Nanobody variants against a bacterial MoaD family protein

Target, a bacterial MoaD family protein (possibly a single domain of it): MSIKVRIPHTLRRLTGEQEVIELNAATVADAVDAMHARYNGIRERIMDKTGHIRGSVLVFVNEEDIRFLQNESTPLKDGDEISIVPAYAGG

Starting nanobody (VHH): QVQLQESGGGLVQPGGSLRLSCTASESISSLVLMGWYRQISGKERELVARIDIKKGLADYSDSVKGRFTITRDNTKNTVYLQMNSLKRGDTAVYYCNAVRLIDKEYYMIWGQGTQVTVSS

The site comprised target strand residues R6, L58, F60, S83, V85 and P86, helical residues R12, R67 and F68, and loop residues E19, R54 to S56, E63 to D65, A87 and Y88. Numbering is sequential along each chain, with no antibody scheme. All structures and outcomes here were predicted, not measured. Each variant was built on the current lead, initially the starting nanobody, and its mutations were kept only if it became the new lead.

Predicted affinity for K104->W + E105->S was severely compromised. In the binder's CDR3, tryptophan still lay against target R6 without lysine's like charge, but serine lost the salt bridge to target R12. Binder W110 also lost its hydrogen bond to the target A87 backbone. Neither mutation could be blamed alone.

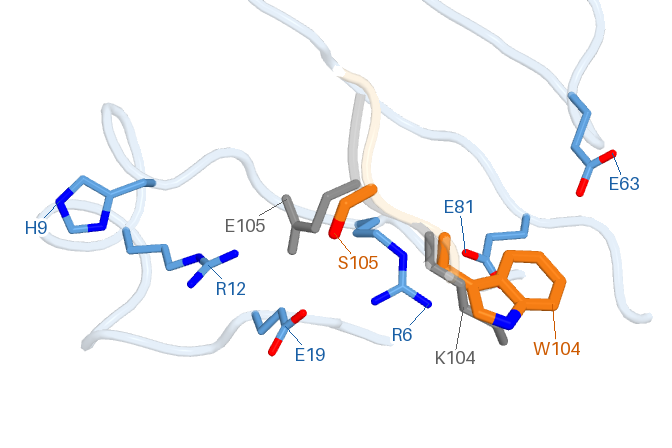
K104->W + E105->S near target R6, R12 and E19, with old side chains gray, new ones orange and target residues blue. The close-ups each come from a single predicted structure, whose polar contacts are dashed; only those that persist from model to model count as bonds in the text.

After K55->E + E105->D, the binder showed a large predicted loss in affinity. Reversing the CDR2 charge broke the salt bridge to target E64. The shorter aspartate in CDR3 no longer paired with target R12, yet stayed near the acidic target E19.

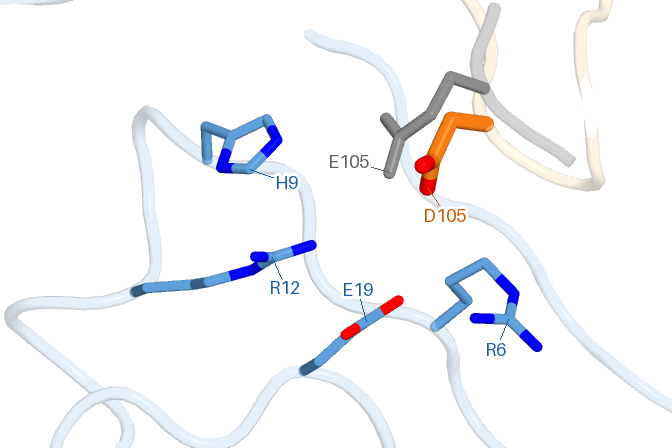
E105->D with target R6, R12 and E19.

With L101->E, the current lead remained by far the better predicted binder. This CDR3 leucine had rested against target E63, so glutamate probably replaced useful packing with repulsion.

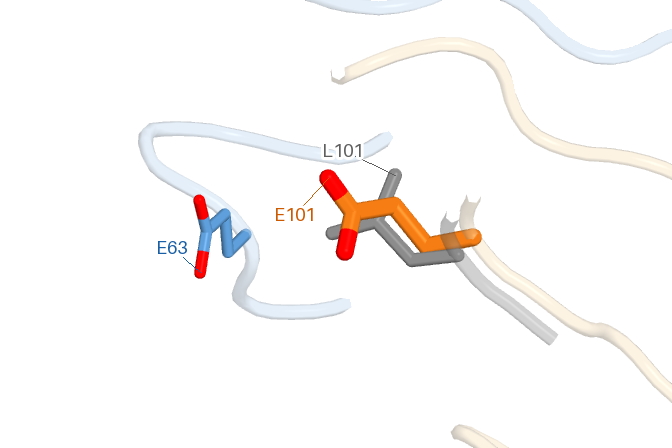
L101->E with target E63.

Introduced into CDR3, M108->H lowered the modelled affinity. Histidine kept methionine's contacts with target L58 and A87 and added a hydrogen bond to the target P86 backbone. Binder W110 came away from target Y88, but the contacts did not clearly explain the loss.

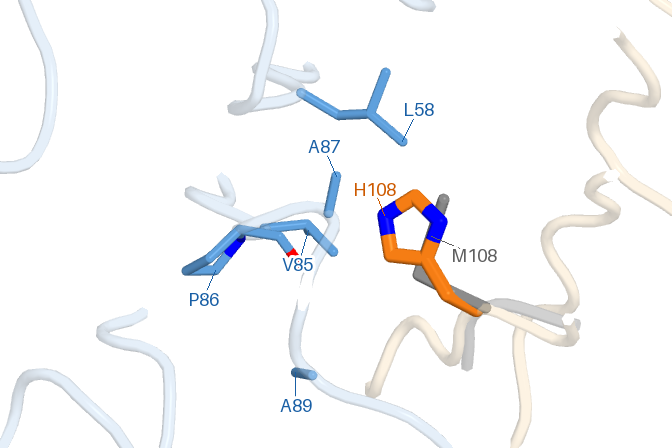
M108->H with target L58, V85, P86 and A87.

Once the binder acquired D52->E, the complex was predicted to be less stable. Both acids at this CDR2 position touched target F68, so the contacts offered no clear cause.

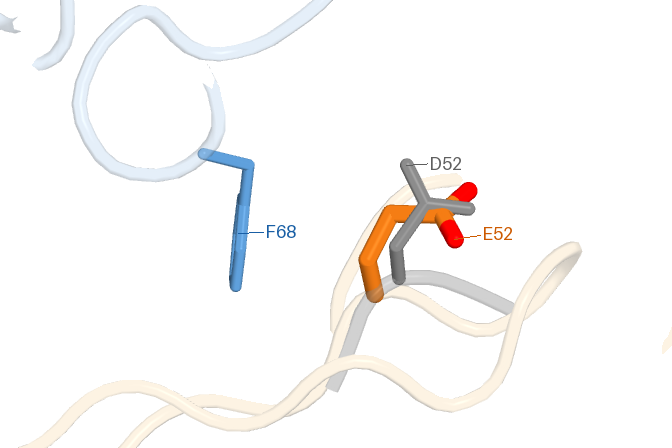
D52->E with target F68.

Computed affinity for Y106->L fell sharply. The CDR3 tyrosine had covered target F60, S83 and V85, whereas leucine reached only F60 and V85. A broad ring probably suited this strand surface better.

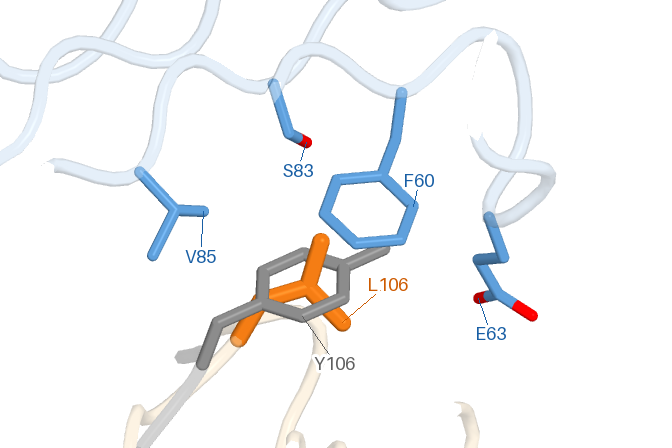
Y106->L with target F60, S83 and V85.

After L33->H + D52->F, predicted affinity dropped far below the current lead's. CDR1 L33 had contacted target F60, D65 and F68, and binder D52 had also touched F68. The variant could not be placed reliably on the target, leaving its contacts unknown.

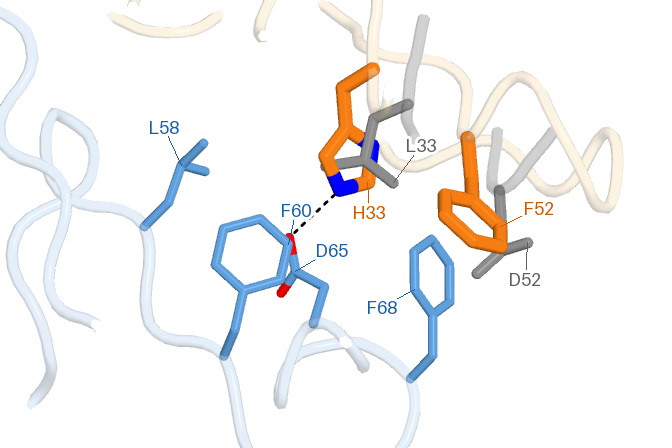
L33->H + D52->F with target F60, D65 and F68.

With R50->Y + D52->Y, the current lead was again much the better modelled binder. The CDR2 mutations removed an arginine that had paired with target D65 and lain against target L58 and F68. Two rings may have crowded this area, but no dependable binding geometry emerged.

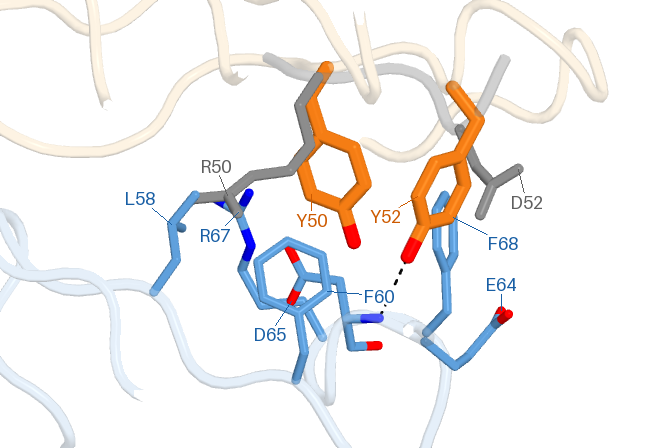
R50->Y + D52->Y with target L58, D65 and F68.

Introduced together, I51->V + L101->N greatly weakened predicted affinity. Binder I51 had only grazed target F68, and valine made no lasting contact. Asparagine scarcely reached target E63. Together with the glutamate result, this suggested that position 101 favored nonpolar packing, although valine could have contributed.

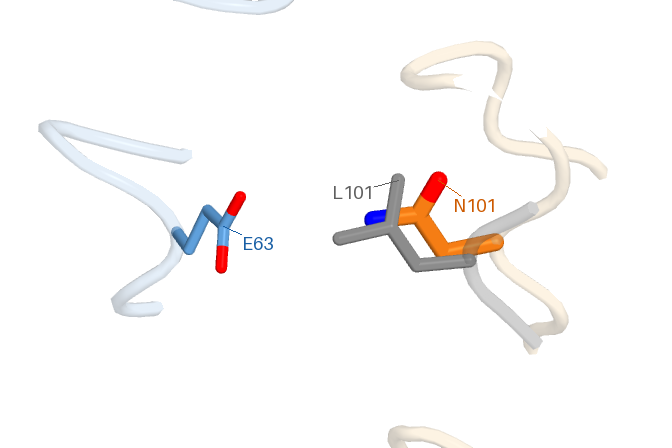
L101->N with target E63.

When the binder took on L57->F, the modelled complex became less stable. Both CDR2 side chains sat against target F68. The ring gained no new partner, and the contacts left the loss unexplained.

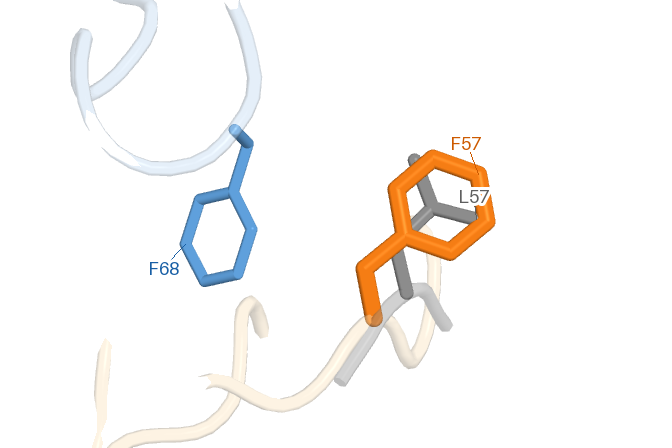
L57->F with target F68.

Predicted affinity for R50->H improved, and this variant became the current lead. Histidine kept the contact with target L58 but gave up target F68 and the salt bridge to target D65. It also ended the like-charge approach to target R67, which may have outweighed those losses. In the framework, binder E44 gained a hydrogen bond to target S56 and binder L47 a backbone hydrogen bond to target G55, while binder W110 lost its bond to target A87 and its contact with Y88.

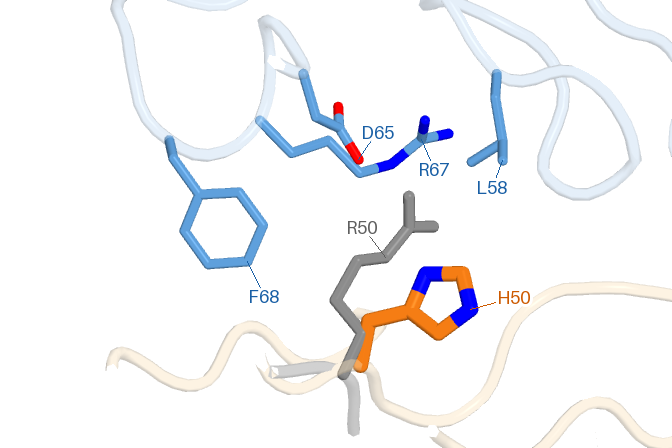
R50->H with target L58, D65, R67 and F68.

After L33->E + V99->P, the binder showed a large computed loss against the new lead. Glutamate left target F60 and brought a negative charge beside target D65. The CDR3 proline sat closer to target L58 and F60 than valine had, but the new framework bonds to target G55 and S56 disappeared. Either repulsion or a stiffened loop could have been responsible.

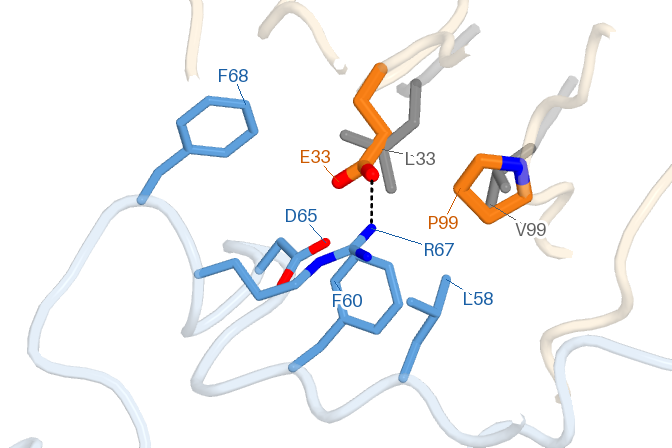
L33->E + V99->P with target L58, F60, D65 and F68.

With L33->W, the current lead stayed far ahead in predicted binding. Leucine had rested on target F60, whereas the tryptophan variant had no trustworthy placement. The indole was perhaps too bulky.

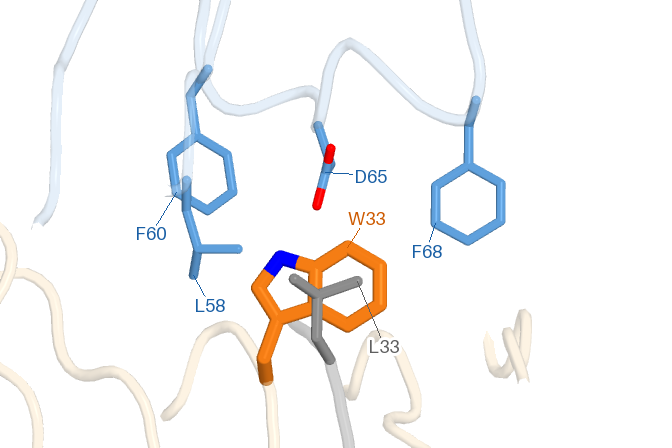
L33->W with target F60, D65 and F68.

Introduced together, D59->S + M108->H raised the modelled affinity, and both were carried into the new current lead. The CDR2 serine kept contact with target F68 but no longer touched target R67. Histidine retained target L58 and A87, lost V85 and again bonded to the P86 backbone. Since M108->H had lowered predicted affinity in the starting nanobody, either serine drove the gain or histidine's value depended on its background.

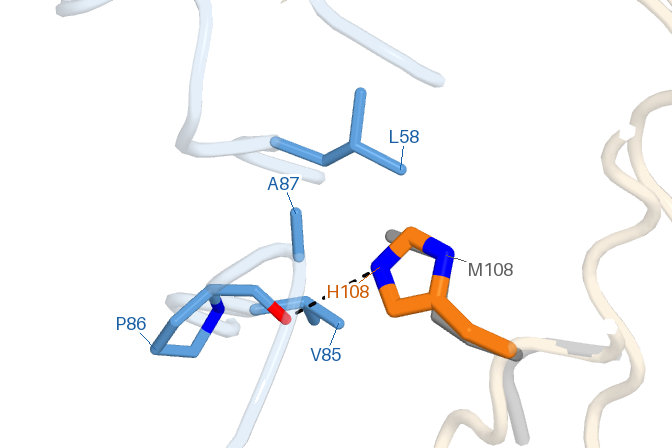
M108->H with target L58, V85, P86 and A87.

Once the binder acquired H50->K + K55->R, the complex was expected to be far less stable. Arginine preserved the salt bridge to target E64. Lysine restored one to target D65, but left target L58 and put a positive charge back beside target R67. This fitted the idea that a cation was unfavorable at position 50, without isolating it.

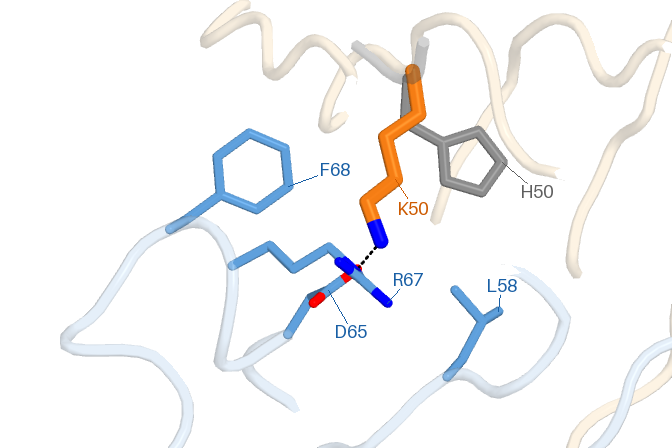
H50->K with target L58, D65, R67 and F68.

Predicted affinity for L33->K + H50->Y was compromised. Lysine formed a salt bridge with target D65, and tyrosine hydrogen-bonded to that aspartate and touched target F68. These polar gains apparently did not repay the loss of leucine's packing on target F60 and F68 and histidine's on target L58.

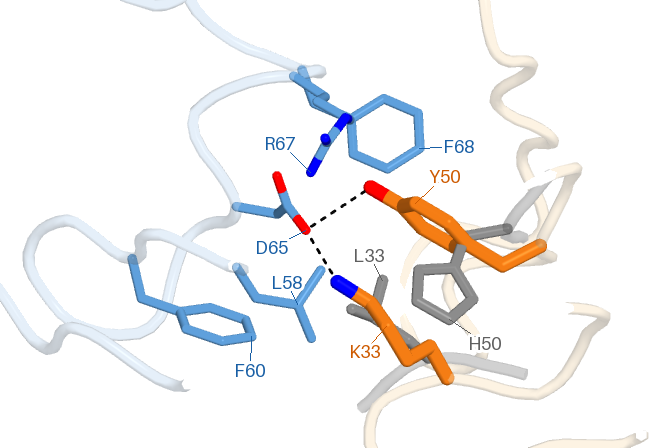
L33->K + H50->Y with target L58, F60, D65 and F68.

After S59->M, the binder showed a modelled loss in affinity. Methionine reached target R67 as well as F68, but binder L33 lost contact with target D65 and F68. The longer side chain may have disturbed the neighboring fit.

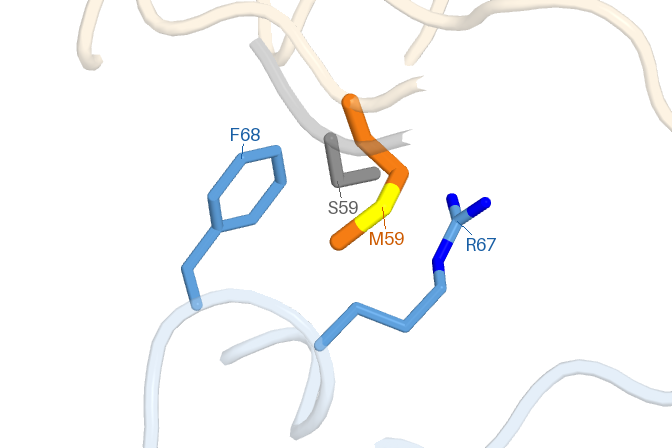
S59->M with target R67 and F68.

With the reversion H108->M, the current lead remained the better predicted binder. Methionine still touched target L58 and A87 but could not supply the hydrogen bond to the target P86 backbone. Histidine was therefore favored alongside binder H50 and S59, though not in the starting nanobody, so that bond probably paid off only in a suitable setting.

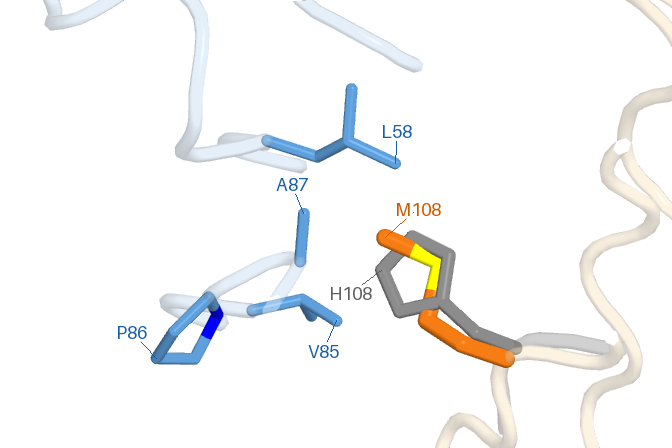
H108->M with target L58, V85, P86 and A87.

The best design overall carried R50->H + D59->S + M108->H. It had a confidently modelled interface and was predicted to bind far better than the starting nanobody.

Final sequence: QVQLQESGGGLVQPGGSLRLSCTASESISSLVLMGWYRQISGKERELVAHIDIKKGLASYSDSVKGRFTITRDNTKNTVYLQMNSLKRGDTAVYYCNAVRLIDKEYYHIWGQGTQVTVSS

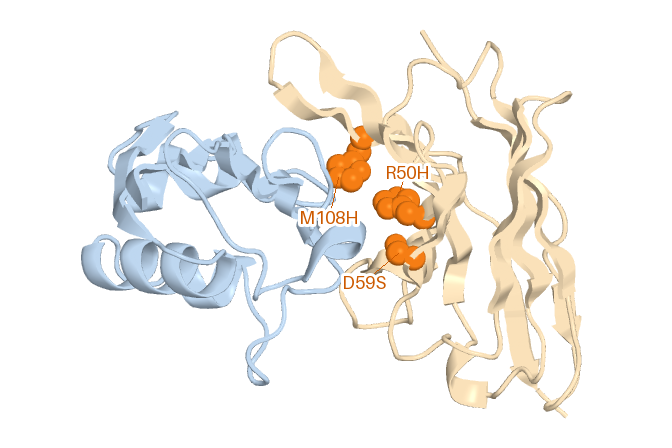
The final complex, with the target pale blue, the binder pale orange and the side chains changed from the start as orange spheres.

The predictions favored well-fitted coverage of the target's nonpolar surface: binder L33 on target F60 and F68, binder Y106 across target F60, S83 and V85, and binder L101 against target E63. Around target F68, they preferred binder D52, L57 and S59 to the larger replacements tried. Histidine suited binder position 50, against target L58, and in that background with S59 it also suited position 108, bonded to the target P86 backbone. The best design kept the salt bridge from binder K55 to target E64, while its framework residues E44 and L47 engaged the target loop from R54 to S56. Binder E105 was changed only in pairs and no longer bridged to target R12 at the end, so its role remained uncertain.

The predictions argued against acids facing target E63 or D65, a positive charge at binder position 50 beside target R67, and bulky rings at binder positions 33 and 52, although the latter was tested with rings only in pairs. They also disfavored trading nonpolar packing for polar bonds to target D65.